The target, sulfur reduction protein DsrE from Pseudomonadota: MRLCLLINPTDHWQHAVKYAHQLAMATEDKHQLIGVFFYGTAANIITDSQEQSKWQSLAKTPLYICRTMMDDFKLSDESLEQAFTVIGMAPWIGLMEQADRIVEII

The starting binder, a nanobody numbered sequentially along its chain: QVQLVESGGGLVQAGGSLRLSCVVSGSIYDVQDMGWYRQAPGKQRELVAAILVLGITEYVDSVKGRFTISKDNAKKTVYLQMNSLKPEDTADYFCNLLITGEKRKNVWGQGTQVTVSS

Here is the predicted structure of the unmutated complex.
């Protein structure tokens, strides 16, 4: 089963991101995670190198950060781990169209 | 050990076209993303175009409709077709692969210079 995780926090972004990481770890061996998208305030993961390192352990999971959020939050000057790819909404929507399930984490 | 060799850069007049090629050699397993980035003097490297998982493509807004990324799996080559070139496209262009597996790793080429004169 192809899965997308959309991380779109409504409150503390760290809680949503940490929960999403636990879900991804529990899921990666059972299903194909075709993308994890750090949207909204979840884009602030770029400011937390420890959390970024935890996500790099998901060797087969594509990790994407929303370009619009990075621009809006002025995060373009922050250091990003090489394994994360900054993309726009159009390619993310394309990935979601290929997924069997989309899990939004708020 | 993966190596990327870019070619096809050069000097071209505004409105012209160039096709960049990136030949991939070595053992290639678990390639997630492949793309082209560019860096102008004094600026940060930026994504130009990428082929993501499942063949989904991404382009930076400034090149949309003018540039096309493609690949030829038999030749292990990634292309960037650049049409309607503008002086603002002047930069070093770098090929990139994101390889996954035990460790996630970006592999970069040496770059090829594109200069667009007015």
């Amino acid at each position: 089963m192809r899965l997308c995780l959309l991380i779109n926090p409504t409150d503390h972004w760290q809680h949503a991101v940490k929960y999403a990481h636990q879900l991804a770890m529990a899921t990666e061996d059972k299903h194909q995670l075709i993308g994890v998208f750090f949207y909204g305030t979840a884009a602030n993961i770029i400011t937390d190198s420890q959390e970024q390192s935890k996500w790099q352990s998901l060797a087969k999971t594509p990790l994407y950060i929303c370009r619009t959020m990075m621009d809006d939050f002025k995060l373009s000057d922050e250091s990003l781990e090489q394994a994360f790819t900054v993309i726009g909404m159009a390619p993310w929507i394309g990935l979601m169209e290929q997924a069997d399930r989309i899990v939004e984490i708020i | 050990q993966v190596q990327l060799v870019e070619s096809g850069g050069g000097l071209v007049q505004a409105g012209g076209s160039l096709r960049l090629s990136c030949v991939v050699s070595g053992s290639i397993y678990d390639v997630q993303d492949m793309g082209w980035y560019r860096q102008a003097p004094g600026k940060q490297r930026e994504l130009v175009a990428a082929i993501l998982v499942l063949g989904i493509t991404e382009y930076v807004d400034s090149v949309k409709g003018r540039f096309t990324i493609s690949k030829d799996n038999a030749k292990k080559t990634v292309y960037l077709q650049m049409n309607s070139l503008k002086p603002e496209d002047t930069a070093d262009y770098f090929c990139n692969l994101l390889i996954t597996g035990e460790k996630r790793k970006n592999v970069w080429g040496q770059g090829t210079q594109v200069t667009v004169s007015s």

The site centres on the target's strand residues Tyr64, Thr85 and Ile87. Nearby lie loops running from Leu58 to Pro62 and from Glu81 to Phe84, and helices carrying Arg67, Pro91 and Leu95. The binder's CDR1 meets Pro62, Tyr64 and Thr85, its CDR2 covers a largely hydrophobic patch, and its CDR3 reaches the backbone of both loops.

None of these binders has been made or tested; every structure and outcome is computed. Each edit is to the binder, and each design is compared with the current lead, initially the starting sequence.

So, D33W+G101V+R104F: good idea or bad idea for binding?

Result: Bad idea; predicted binding drops sharply, and no reliable pose emerges. Asp33 in CDR1 hydrogen-bonds to the target's Tyr64 and Thr85. In CDR3, Gly101 grazes target Ala59, and Arg104 bonds to the backbone of target Leu58, Thr61 and Ala83. Phenylalanine cannot supply those bonds, though the blame cannot be assigned to one edit.

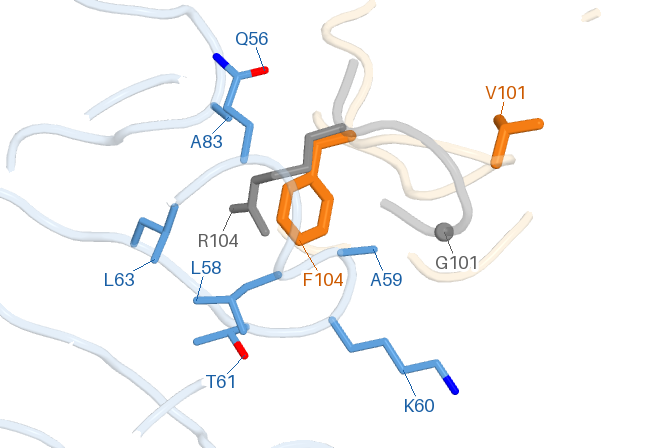
R104F and G101V, overlaid on the earlier pose near target Gln56, Ala59 and Ala83, with old side chains gray, new ones orange and target residues blue. The close-ups each come from a single predicted structure, whose polar contacts are dashed; a bond that most other predictions lack is treated as absent in the text.

Would N106S be a step backward?

Result: Yes, a large one in the prediction. Asn106 in CDR3 hydrogen-bonds to the backbone of target Gln82. The shorter serine may not reach it in this setting, but the placement is too uncertain to tell.

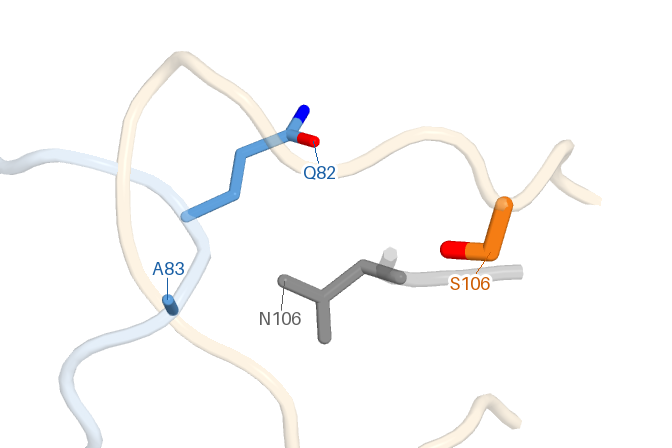
N106S, overlaid on the earlier pose beside target Gln82 and Ala83.

Is V53P an improvement over the current lead?

Result: No, it is predicted to be far worse, with no dependable docking. Val53 in CDR2 rests against target Pro62 and Leu95. Proline is also nonpolar, but it restricts the backbone and may distort the loop.

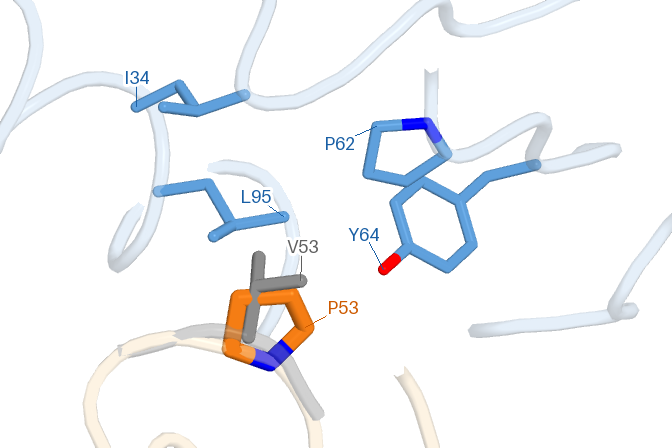
V53P with target Ile34, Pro62, Tyr64 and Leu95.

Does L98I favour or disfavour binding?

Result: It strongly disfavours predicted binding. Leu98 in CDR3 only brushes target Gln82, Ala83 and Thr85. The isoleucine variant cannot be placed with confidence, and such light contacts do not explain why.

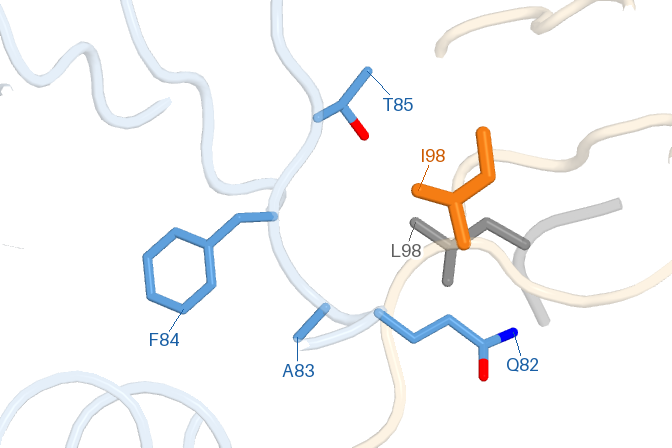
L98I beside target Gln82, Ala83 and Thr85.

How about Q32L: good idea or bad?

Result: Bad idea here; computed binding falls steeply. Gln32 in CDR1 lies against target Pro62. Leucine could in principle do likewise, yet the model finds no convincing pose, so the cause stays open.

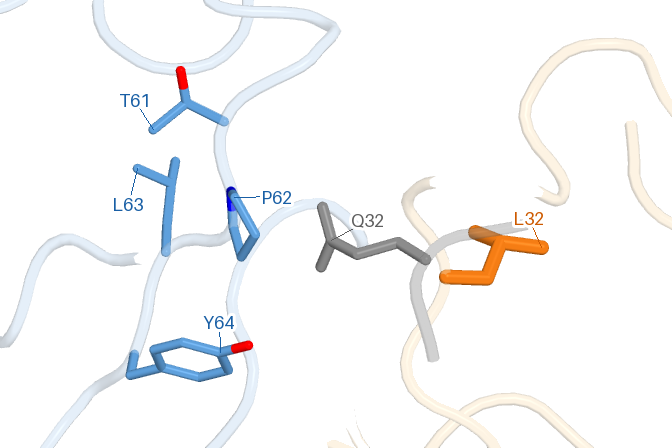
Q32L near target Thr61, Pro62 and Tyr64.

Would D33I+E58D+R104K set the binder back?

Result: Yes, predicted binding worsens greatly, and the pose becomes uncertain. Isoleucine cannot form Asp33's side-chain hydrogen bonds, and lysine lacks Arg104's broad, hydrogen-bonding guanidinium group. Glu58 in CDR2 forms a salt bridge with target Arg67, and aspartate at least retains the charge. These effects cannot be separated.

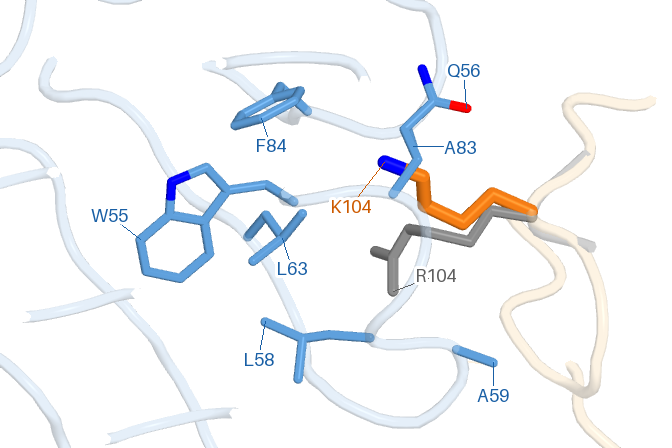
R104K, overlaid on the earlier pose among target Gln56, Leu58, Leu63 and Ala83.

Does L52A improve on the current lead?

Result: No, it is a long step backward in the model, leaving no trustworthy pose. Leu52 in CDR2 covers target Tyr64 and Ile87. Alanine is probably too small to fill that hydrophobic space.

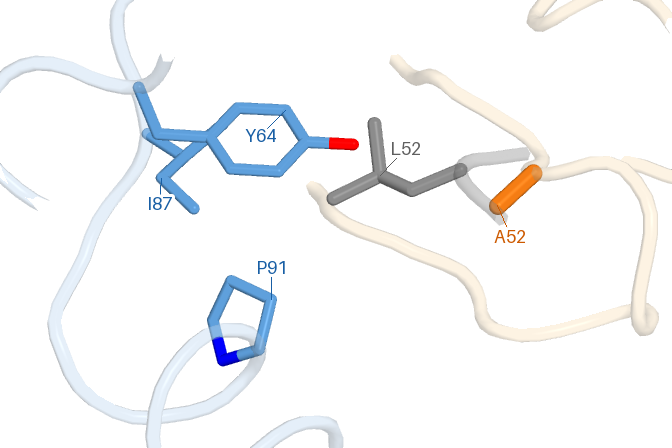
L52A, overlaid on the earlier pose by target Tyr64, Ile87 and Pro91.

Is binding favoured or disfavoured by Q32Y+D33P+R104K?

Result: Heavily disfavoured, by prediction, and the docking is unresolved. Tyrosine adds bulk beside target Pro62, proline removes Asp33's carboxylate, and lysine replaces the arginine that grips the target's backbone. Asp33 and Arg104 again change together, so neither is tested alone.

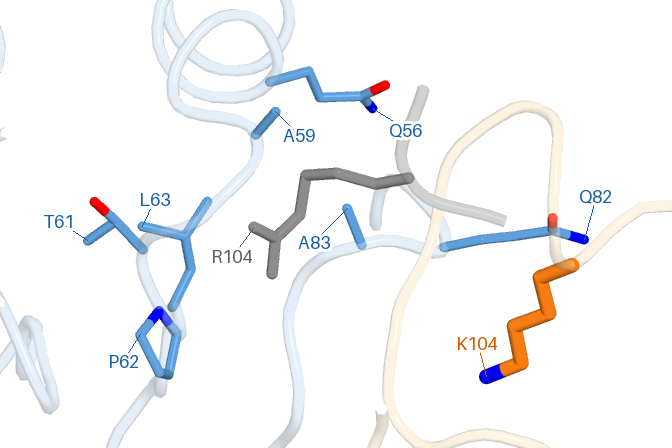
R104K, overlaid on the earlier pose near target Gln56, Thr61 and Ala83.

And G101S, good idea or bad?

Result: Bad idea; expected binding drops a long way, without a settled pose. Gly101 has only a glancing contact with target Ala59. Perhaps CDR3 needs glycine's backbone freedom, or has no room for a side chain here.

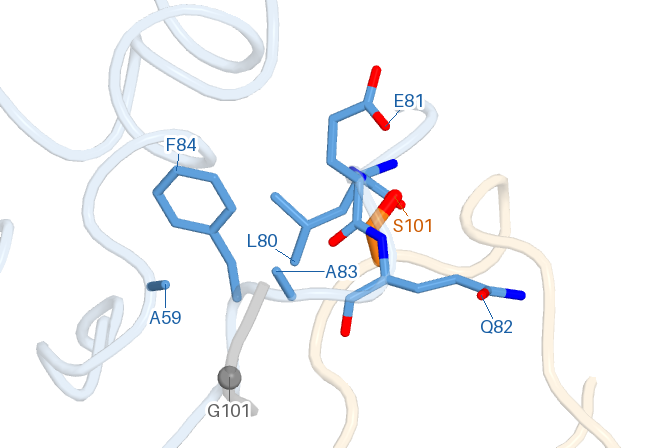
G101S, overlaid on the earlier pose near target Ala59, Gln82 and Ala83.

Would L98E be a move backward?

Result: Yes, modelled binding is much worse. The edit brings negative charge to where Leu98 skims target Gln82, Ala83 and Thr85. A carboxylate may sit poorly near backbone carbonyls, but no credible pose shows this, and neutral isoleucine fared badly too.

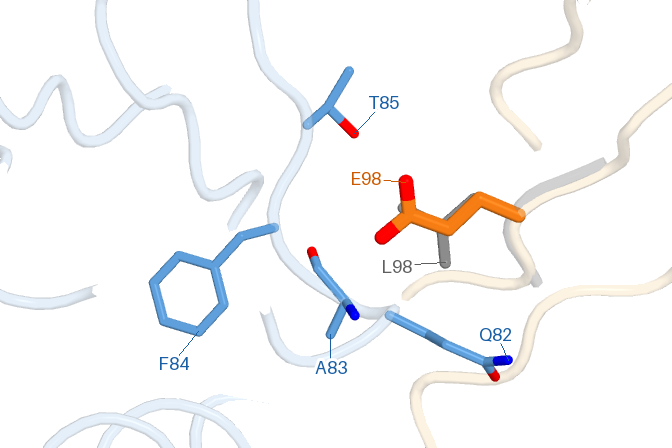
L98E, overlaid on the earlier pose beside target Gln82, Ala83 and Thr85.

Is G101F an improvement?

Result: No, the prediction is far worse, and the binder's position is unclear. A large ring now replaces the glycine next to target Ala59. With serine also costly, the likely problem is losing glycine itself.

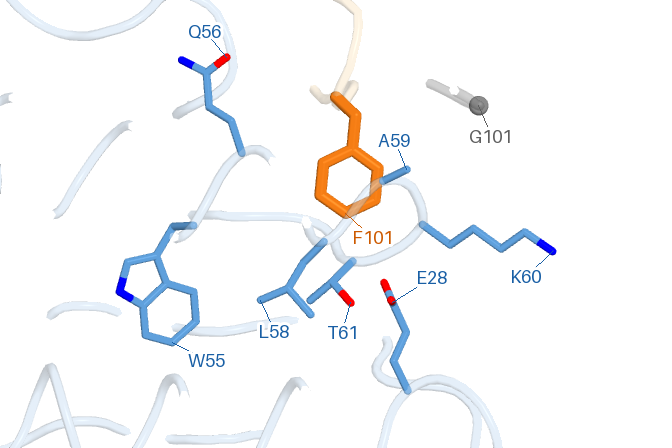
G101F, overlaid on the earlier pose near target Gln56, Ala59 and Lys60.

Does E58D+L98K+N106S work for or against binding?

Result: It favours predicted binding, and this design becomes the current lead. Asp58 keeps glutamate's salt bridge to target Arg67, its bond to the Gly88 backbone and its contact with Ile87 and Pro91. Lys98 engages more fully than leucine, bonding to the backbone of target Gln82 and leaning on Thr85. Ser106 touches and hydrogen-bonds to Gln82.

Elsewhere, the binder's framework Gln44 bonds to target Glu78, while Val53 lets go of Leu95. Lysine's amine plausibly suits a backbone carbonyl, but no single edit earns the credit. N106S alone was costly, so its effect seems to depend on its companions.

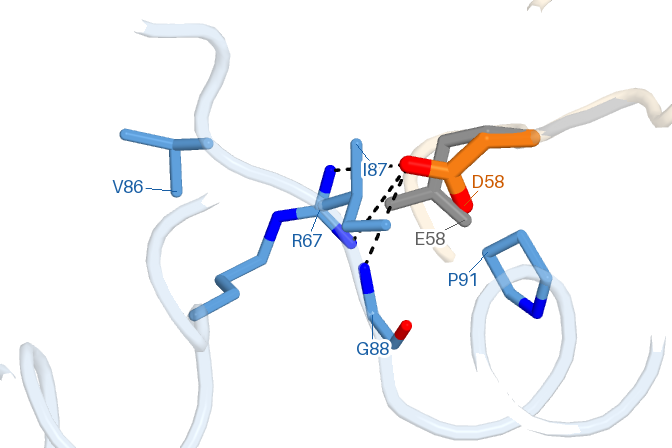
E58D with target Arg67, Ile87, Gly88 and Pro91.

Now Q32R: good idea or bad?

Result: Bad idea; predicted binding drops. Arg32 keeps glutamine's contact with target Pro62 and adds a hydrogen bond to the Thr61 backbone, so the contacts do not explain the decline. Positive charge near target Lys60 is one possible cost.

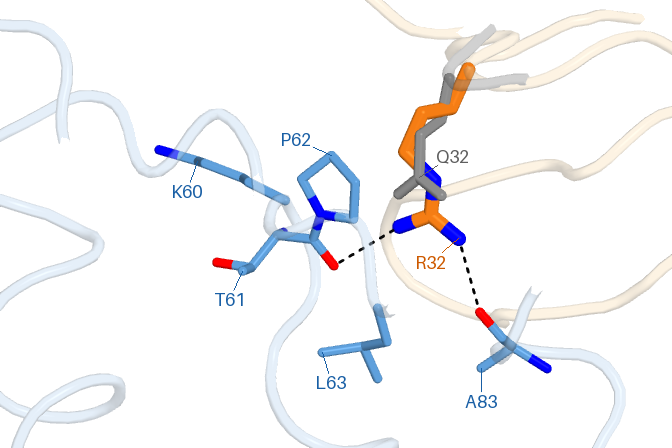
Q32R near target Lys60, Thr61 and Pro62.

Would T100G be a step backward?

Result: No, a predicted step forward, and it joins the current lead. Thr100 in CDR3 presses on target Ala59, which glycine scarcely reaches. However, Lys98 gains contact with target Phe84, and Arg104 forms a backbone-to-backbone bond with Gln56. The binder's Gln32 leaves Pro62 to bond with the Ala59 backbone, and Gln44 releases Glu78. Removing the side chain may let the loops settle more comfortably.

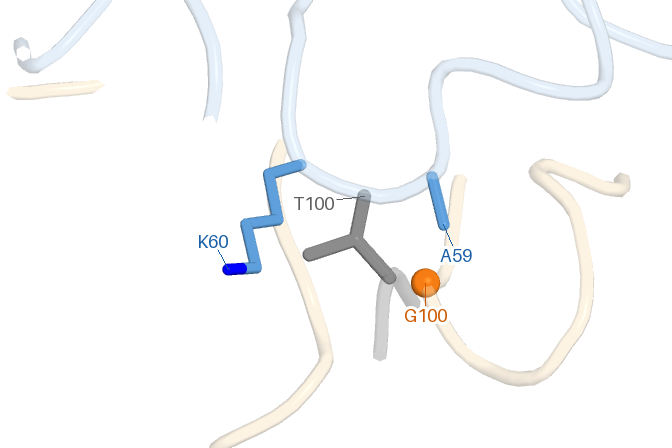
T100G beside target Ala59 and Lys60.

Is I99L an improvement over the current lead?

Result: No, computed binding worsens. Neither side chain at this CDR3 position touches the target consistently, so the effect is probably indirect. Lys98 trades target Ala83 and Phe84 for Thr85, and Arg104 swaps its backbone bond with Gln56 for a bond to Leu58. Gly101 gains a backbone bond with Ala59, evidently without compensating.

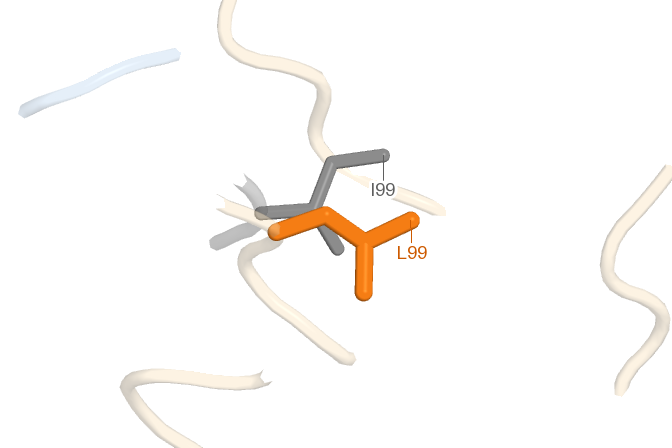
I99L, with no target residue close enough to be drawn.

On this background, does Q32L favour or disfavour binding?

Result: It favours binding in the model and is carried into the current lead. Gln32's bond to the target's Ala59 backbone gives way to leucine lying against Lys60, plausibly along its hydrocarbon stem. The binder's Gly101 now bonds to the Ala59 backbone, Asp33 nestles against Thr85, and Gln44 meets Asp77. Asp33 loses Tyr64, and Lys98 loses Phe84.

The same edit badly hurt the starting design's prediction. Position 32 has since shifted away from Pro62, which may explain the reversal.

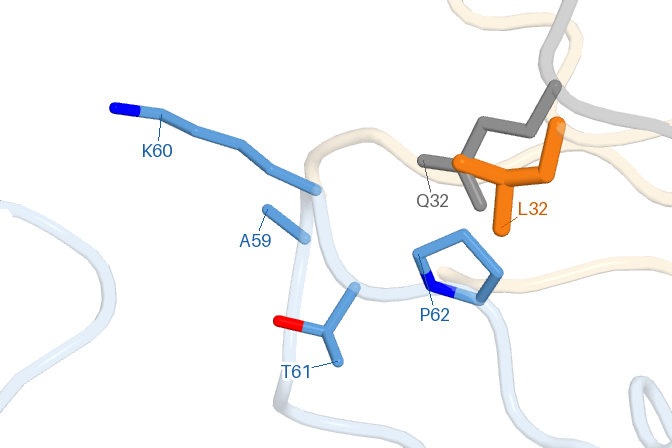
Q32L near target Ala59, Lys60 and Pro62.

What about E102L, good idea or bad?

Result: Neither, really. Predicted binding holds about steady, and the edit is not kept. Neither glutamate nor leucine at this CDR3 position makes lasting contact with the target, and Asp58's lost contact with target Ile87 appears to matter little.

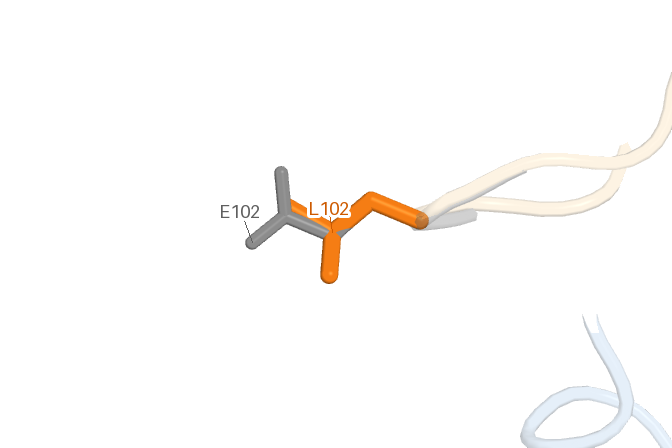
E102L, with no target residue near enough to be shown.

Would I28V+V53P+K103I take the binder backward?

Result: Yes, predicted binding worsens greatly, and the pose shifts. Positions 28 in CDR1 and 103 in CDR3 have no stable target contact before or after. Pro53 touches target Leu95 in place of valine's Ile34 and Pro62, while Asp33 slips off Thr85 and Gln44 off Asp77. Proline is the main suspect, having been damaging alone, though the other edits may contribute.

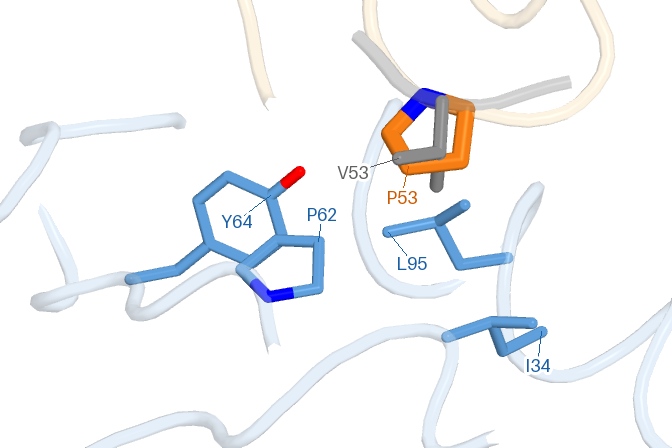
V53P among target Ile34, Pro62, Tyr64 and Leu95.

The best design overall carries Q32L+E58D+L98K+T100G+N106S, and is predicted to bind far better than the start, with a confidently modelled interface.

Its sequence: QVQLVESGGGLVQAGGSLRLSCVVSGSIYDVLDMGWYRQAPGKQRELVAAILVLGITDYVDSVKGRFTISKDNAKKTVYLQMNSLKPEDTADYFCNLKIGGEKRKSVWGQGTQVTVSS

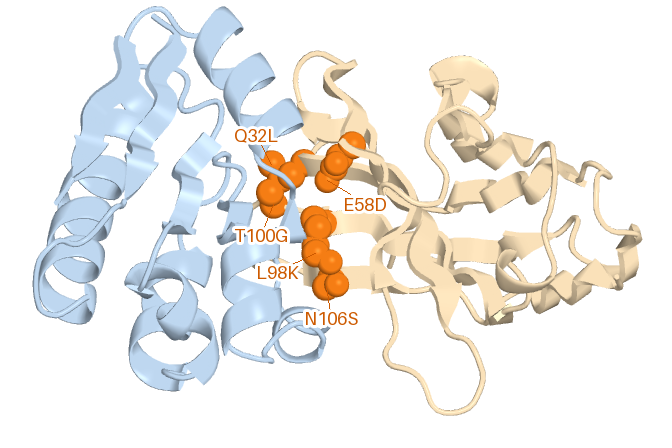
The final complex, with the target pale blue, the binder pale orange and side chains that differ from the start as orange spheres.

What, then, does this target want? The predictions favour a hydrophobic CDR2, with binder Leu52 on target Tyr64 and Ile87, Val53 on Ile34 and Pro62, Leu54 by Ile34, and Ile56 on Pro91 and Leu95. Beside that patch, an acid at binder position 58 pairs with target Arg67. The binder's Asp33 bonds to Thr85 and its Arg104 grips the target's loop backbone, though neither was varied alone.

In CDR3, the predictions favour glycine at 100 and 101, isoleucine at 99, and Lys98 and Ser106 introduced together with Asp58, facing the target's stretch from Leu80 to Ala83. Leucine at 32 is favoured once the other retained edits are in place. The changes to avoid are shrinking Leu52, proline at 53, a side chain at 101, isoleucine or glutamate at 98, and arginine at 32.